Designing a nanobody against a Deferribacter AIG2-like protein

The target is a gamma-glutamylcyclotransferase AIG2-like domain-containing protein from Deferribacter, possibly just one domain of it. The binder is a nanobody (VHH). All structures and binding effects described here are computed predictions, and none has been measured.

Target sequence: MLIDKLFVYGLLKKGYPNYSLIEPYIITSIDAYTFGSLYMINDKHPAYIKSGNNKIEGTLYFISNTKIIFKILDYIEQGYKREVTTVYDKDNNEYLAWIYTYLGNLKDAKLLPEGKFTKKYL

Starting nanobody: EVQLVESGGGLVQAGGSLRLFCAASGFTLGGYWVAWLRQAPGKRREWVALIEQDGDALYADSVKDRFTISRDNAKNTVSLQMNSLKPEDTAIYFCARFLRTEGVLWGQGTQVTVSS

Residues are numbered sequentially along each chain, without an antibody numbering scheme. The site centres on two helical stretches of the target, one bearing Ser20, Leu21, Glu23, Pro24 and Tyr25, the other Lys71, Ile72, Tyr75 and Ile76. Loops and strands add Asn18, His45, Glu77, Gln78 and Tyr80.

The starting nanobody, our first lead, meets this surface with Trp33 in CDR1, Leu58 in CDR2, and Phe98, Arg100, Thr101 and Val104 in CDR3. Its framework joins in through Arg44, Arg45, Trp47 and Trp106. Each variant makes one swap in the current lead, meaning the best design so far.

1. Trp33Tyr, in CDR1, leaves computed binding about level. The tryptophan rests against target Tyr75, and the tyrosine meets both that residue and target Ile76. A smaller aromatic ring seems adequate in this setting, but it brings no advantage, so the starting design remains the current lead.

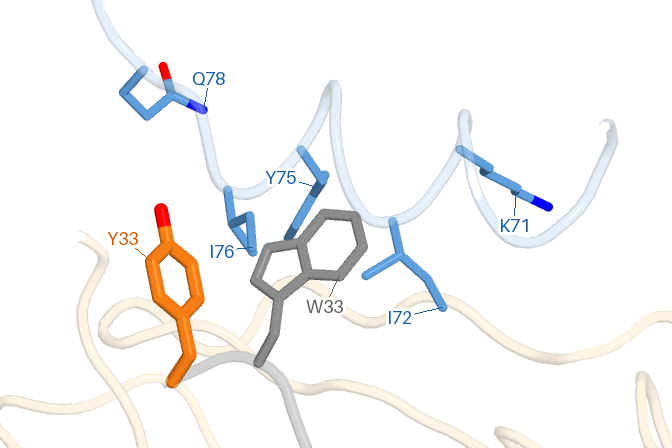
Trp33Tyr is shown with the old side chain in gray, the new one in orange, and target Lys71, Ile72, Tyr75, Ile76 and Gln78 in blue. The close-ups each come from a single predicted structure, whose polar contacts are dashed; the text goes by what most predictions agree on, which may be fewer bonds.

2. Phe98Gly, in CDR3, is a large predicted loss. The phenyl ring lies against target Leu21 and Ile76, spanning the two helical stretches, and without it the nanobody cannot be placed reliably on the target. Glycine probably leaves a hydrophobic gap and may also loosen the loop. Phe98 stays.

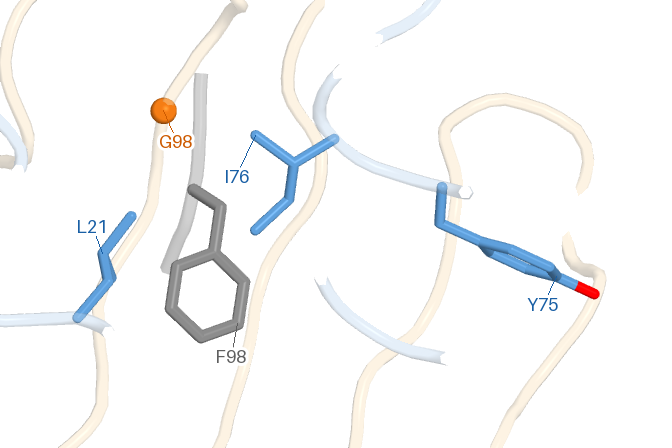
Phe98Gly is shown beside target Leu21, Tyr75 and Ile76.

3. With Trp33Asp, computed binding goes down sharply. The tryptophan's contact with target Tyr75 gives way to an uncertain binding arrangement. Since tyrosine is tolerated in this same design, the likely trouble is that a short, charged side chain cannot cover the target's ring as an aromatic one does. The swap is dropped.

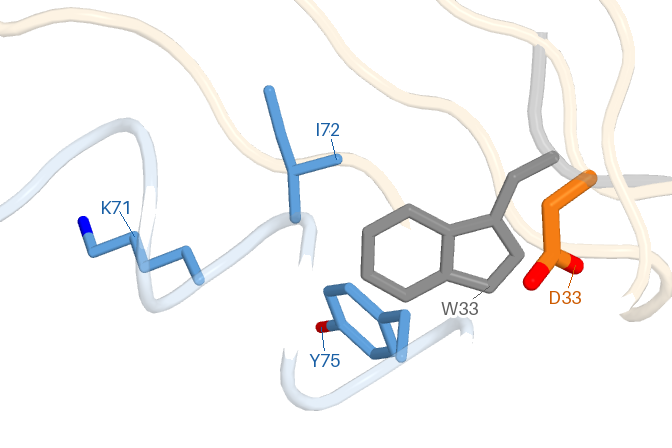
Trp33Asp appears with target Lys71, Ile72 and Tyr75.

4. Leu99Thr, in CDR3, underperforms in silico. Leucine and threonine both only graze target Asn18, so the contacts do not explain the difference. Threonine branches close to the backbone and might alter the loop between binder Phe98 and Arg100. The current lead keeps its leucine.

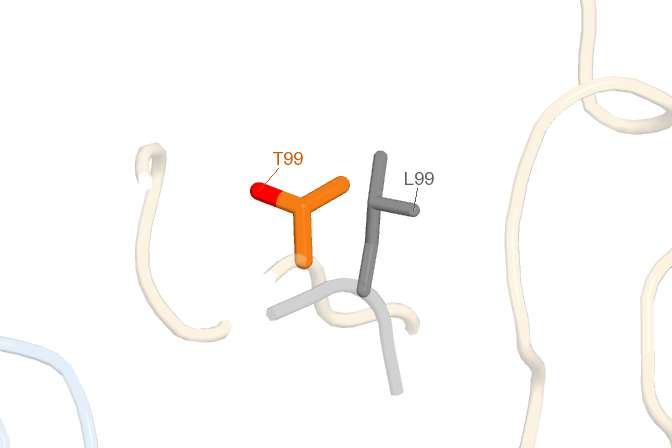
Leu99Thr is shown with no target residue near enough to draw.

5. Leu50Lys, in CDR2, makes a far poorer predicted binder. Leucine has only a glancing contact with target Ile72, yet the lysine variant finds no dependable position on the target. One plausible reading is that a charge is costly beside this hydrophobic patch, where water may have little access. Leu50 is retained.

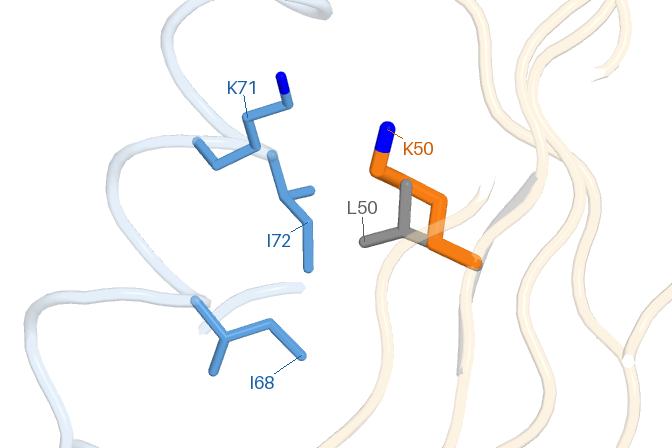
Leu50Lys is laid onto the earlier design's pose, near target Ile68, Lys71 and Ile72.

6. Leu99Val is predicted to weaken binding. Leucine's faint touch on target Asn18 disappears, and valine makes no lasting contact. Two hydrogen bonds also go, from binder Arg44 to the backbone of target Pro24 and from the backbone of binder Trp47 to target Tyr25. Valine is nonpolar but branches like threonine, which suggests that shape matters here more than polarity alone. The current lead is unchanged.

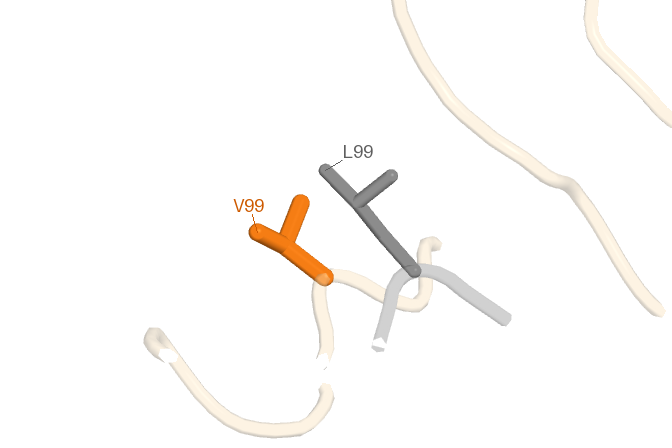
Leu99Val is shown without target residues, as none lies close enough.

7. Gly31Arg, in CDR1, is predicted to strengthen binding. Neither glycine nor arginine holds a contact with the target, and the new interactions arise elsewhere. Binder Glu52 hydrogen-bonds to target Tyr75, the backbone of binder Tyr59 hydrogen-bonds to target Lys71, and binder Asp61 forms a salt bridge with target Lys67. Replacing a flexible glycine may settle CDR1 and shift how the nanobody sits, though that is an inference. This variant becomes the current lead, and Arg31 is carried forward.

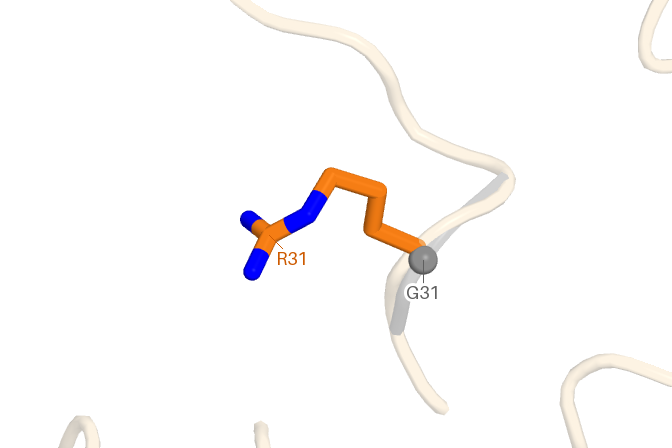
Gly31Arg is shown with the old binder laid onto the new pose and no target residue within drawing range.

8. Phe98Thr sends computed binding far below that of the new lead. Phenylalanine covers target Leu21 and Ile76, whereas threonine yields no trustworthy model of the complex. Glycine and threonine differ greatly in flexibility but fare alike, pointing to the missing large hydrophobic ring as the common cause. The swap is discarded.

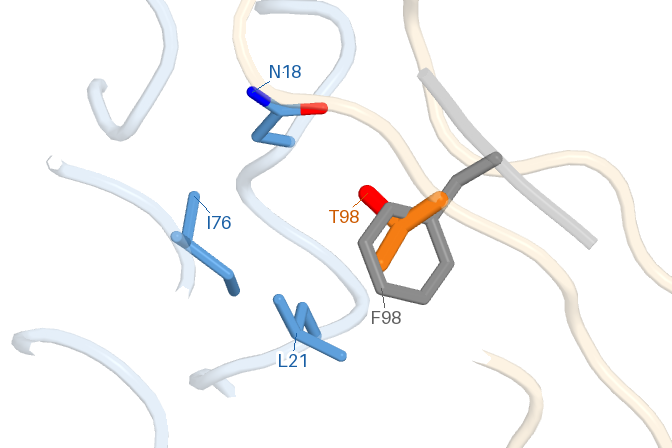
Phe98Thr appears alongside target Asn18, Leu21 and Ile76.

9. Trp33Tyr, now made with Arg31 present, is a predicted loss. In the current lead the tryptophan fits against target Tyr75, Ile76 and Gln78, all of which tyrosine merely brushes. The broader indole ring appears to fill this arrangement better, and it stays. The same swap is neutral in the starting design, so a result on one background need not transfer to another.

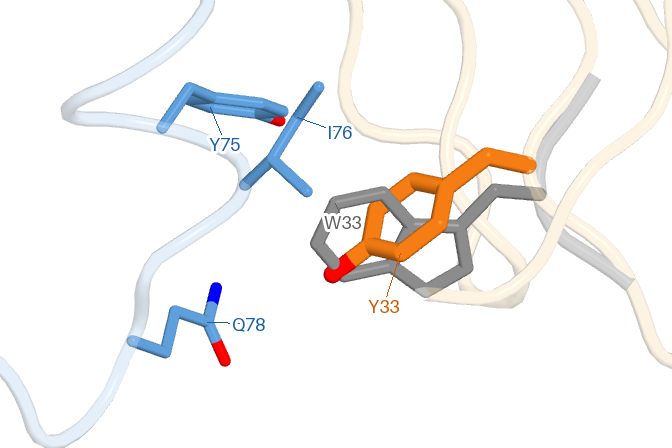
Trp33Tyr is shown next to target Tyr75, Ile76 and Gln78.

10. Leu58Ala, in CDR2, underperforms by a wide margin in silico. Leucine nestles among target Lys71, Ile72 and Tyr75, while the alanine variant has no well-defined docking position. A lone methyl group is probably too short to reach across this face of the helix, where even the lysine offers a nonpolar stem. Leu58 remains.

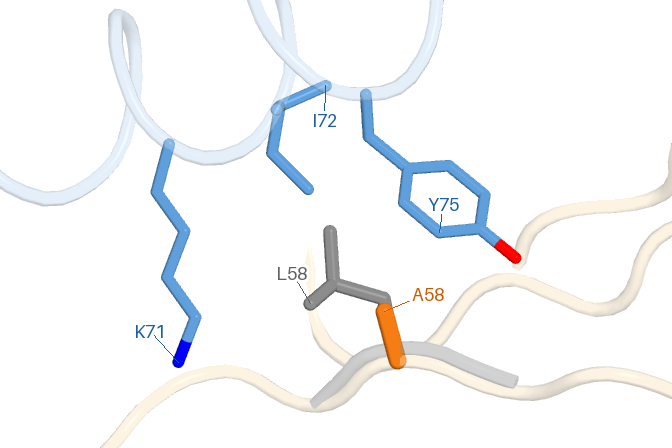
Leu58Ala is overlaid on the earlier design's pose, with target Lys71, Ile72 and Tyr75.

11. Tyr59Arg, also in CDR2, gives a poorer predicted binder. The tyrosine's backbone hydrogen bond to target Lys71 is replaced by a marginal contact. Arginine has the same backbone groups, so the effect is presumably indirect: it may shift the local chain, or its charge may repel the lysine. The swap is not kept.

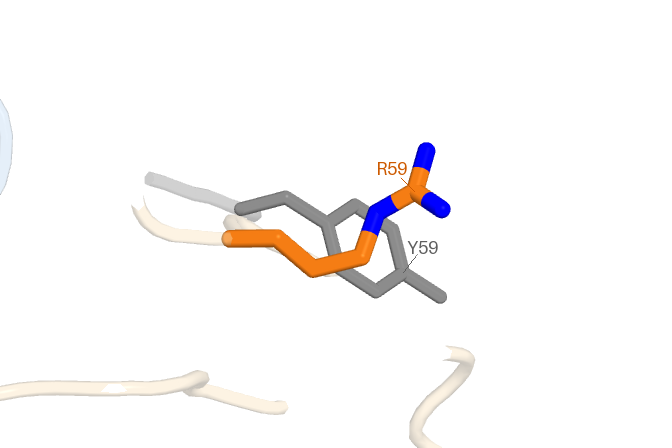
Tyr59Arg is shown with no target residue close enough to include.

12. With Asp56Ile, in CDR2, computed binding goes down. Aspartate hydrogen-bonds to target Tyr75, which isoleucine only skims, and a hydrogen bond between binder Arg100 and target His45 is lost too. An isoleucine side chain cannot accept a hydrogen bond, and it apparently gains too little packing to compensate. The current lead keeps Asp56.

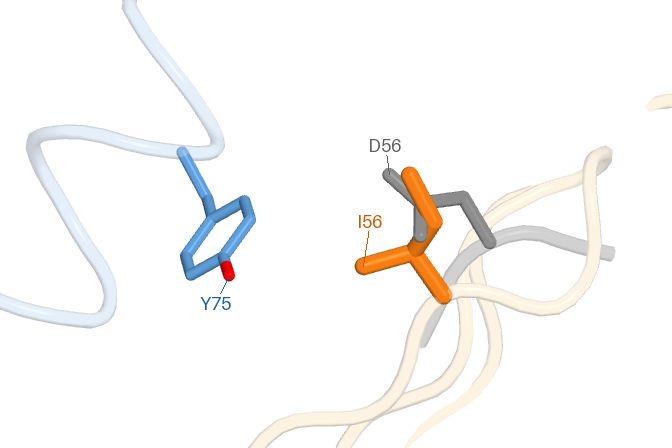
Asp56Ile is drawn beside target Tyr75.

13. Trp33Leu is predicted to weaken binding greatly. Leucine still lies against target Tyr75 but gives up target Ile76 and Gln78. Binder Leu58 picks up a contact with target Ile68, yet the polar links that arrived with Arg31, made by binder Glu52, Tyr59 and Asp61, all vanish. Hydrophobicity alone seems insufficient, and the wide, flat ring may help seat the neighbouring CDR2. Trp33 is retained.

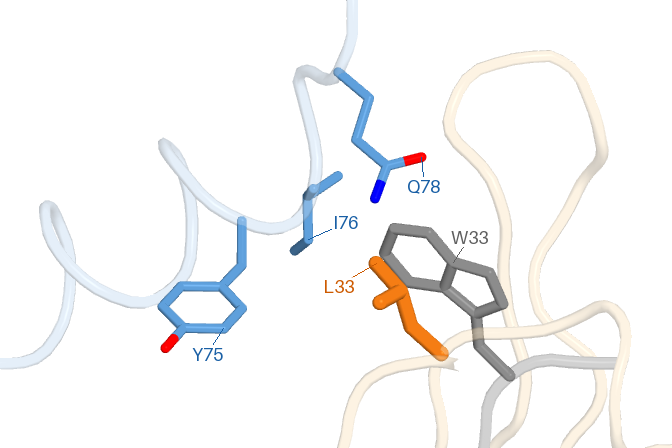
Trp33Leu appears with target Tyr75, Ile76 and Gln78.

14. Leu58Pro brings a predicted loss. Proline preserves leucine's contacts with target Lys71 and Tyr75 but misses target Ile72. Its ring may supply some of the packing that alanine cannot, which would fit the milder setback, although it also constrains the backbone. The current lead stands.

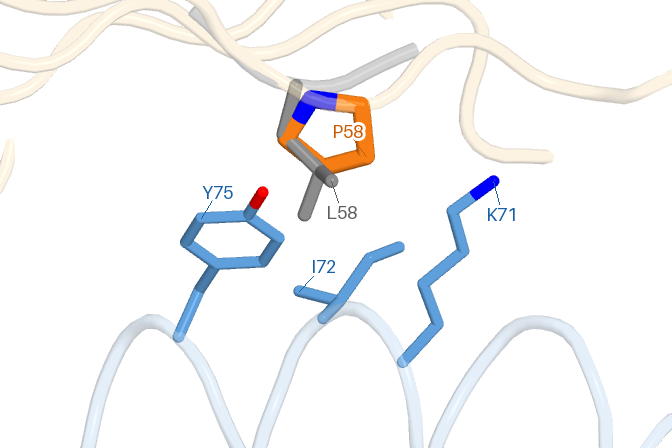
Leu58Pro is shown against target Lys71, Ile72 and Tyr75.

15. Leu58Gly makes computed binding fall steeply. No side chain is left to meet target Lys71, Ile72 and Tyr75, and the nanobody's placement becomes doubtful. Taken with alanine and proline, this suggests that the position needs enough nonpolar bulk to reach the helix. Leucine is kept.

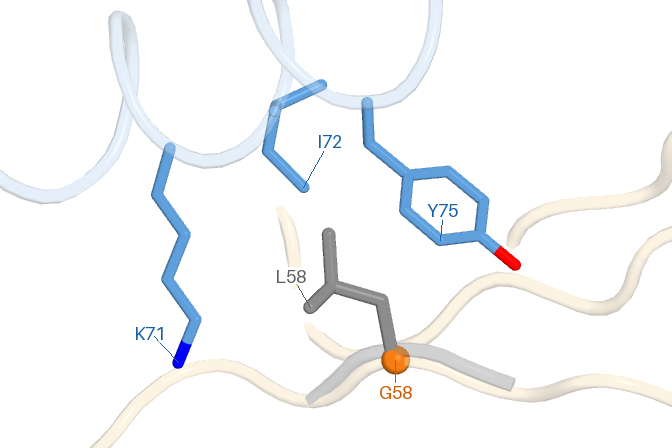
Leu58Gly is laid onto the earlier design's pose, beside target Lys71, Ile72 and Tyr75.

16. Glu52Arg, in CDR2, outperforms the current lead in silico. Glutamate hydrogen-bonds to target Tyr75, whereas arginine lies against that residue, and the backbone of binder Asp56 gains a hydrogen bond to it. Two hydrogen bonds are lost, from binder Arg44 to the backbone of target Ile26 and from binder Arg100 to target His45. Arginine's long chain and flat, charged tip suit an aromatic neighbour, so a better fit around the tyrosine may outweigh those losses. This variant becomes the current lead.

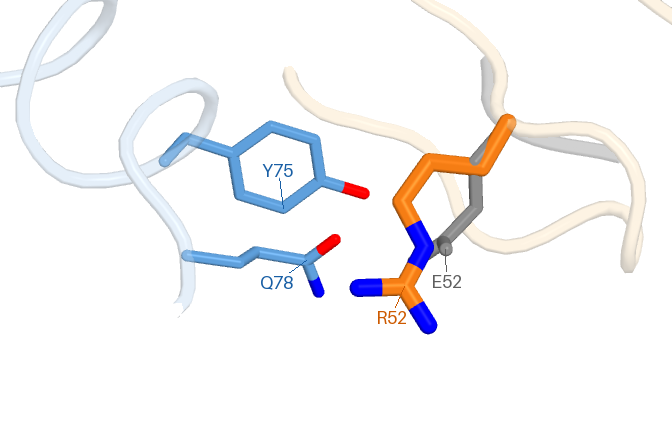
Glu52Arg is shown near target Tyr75 and Gln78.

The best design overall carries Gly31Arg and Glu52Arg. It is a far better predicted binder than the starting nanobody, and its interface is modelled with confidence.

Final nanobody: EVQLVESGGGLVQAGGSLRLFCAASGFTLGRYWVAWLRQAPGKRREWVALIRQDGDALYADSVKDRFTISRDNAKNTVSLQMNSLKPEDTAIYFCARFLRTEGVLWGQGTQVTVSS

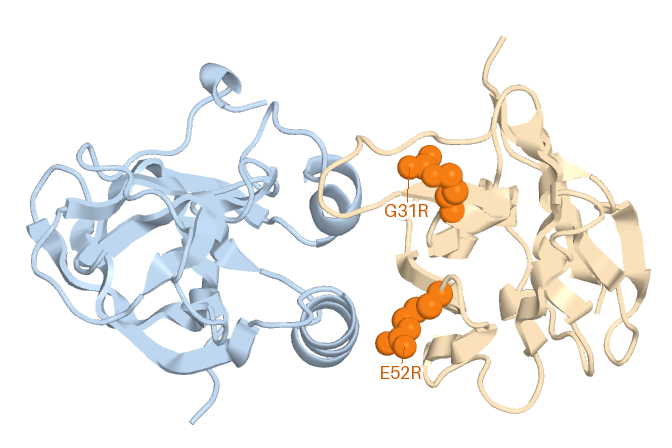
The whole final complex is shown with the target in pale blue, the binder in pale orange, and binder side chains Arg31 and Arg52 as orange spheres.

Against this target, the predictions favor large hydrophobic side chains over the two helical stretches. Binder Phe98 spans target Leu21 and Ile76, binder Leu58 reaches target Lys71, Ile72 and Tyr75, and binder Trp33 covers target Tyr75, Ile76 and Gln78. Position 33 does best with an aromatic ring, and with tryptophan over tyrosine once Arg31 is present. Around target Tyr75, the favored binder residues also include arginine at 52, a hydrogen-bonding aspartate at 56 and leucine at 50. Arginine at 31, tyrosine at 59 and leucine at 99 are preferred as well, probably for indirect reasons.

The rest of the modelled interface is untested by swaps. Binder Trp47 lies across target Leu21, Tyr25, Ile72 and Ile76, and binder Trp106 hydrogen-bonds to target Ser20. Binder Arg44, Asp61 and Arg100 form salt bridges with target Glu23, Lys71 and Glu77, respectively.

The predictions argue most strongly against glycine or threonine at binder position 98, glycine or alanine at 58, aspartate or leucine at 33, and lysine at 50. They also disfavor proline at 58, isoleucine at 56, arginine at 59, and the beta-branched threonine or valine at 99.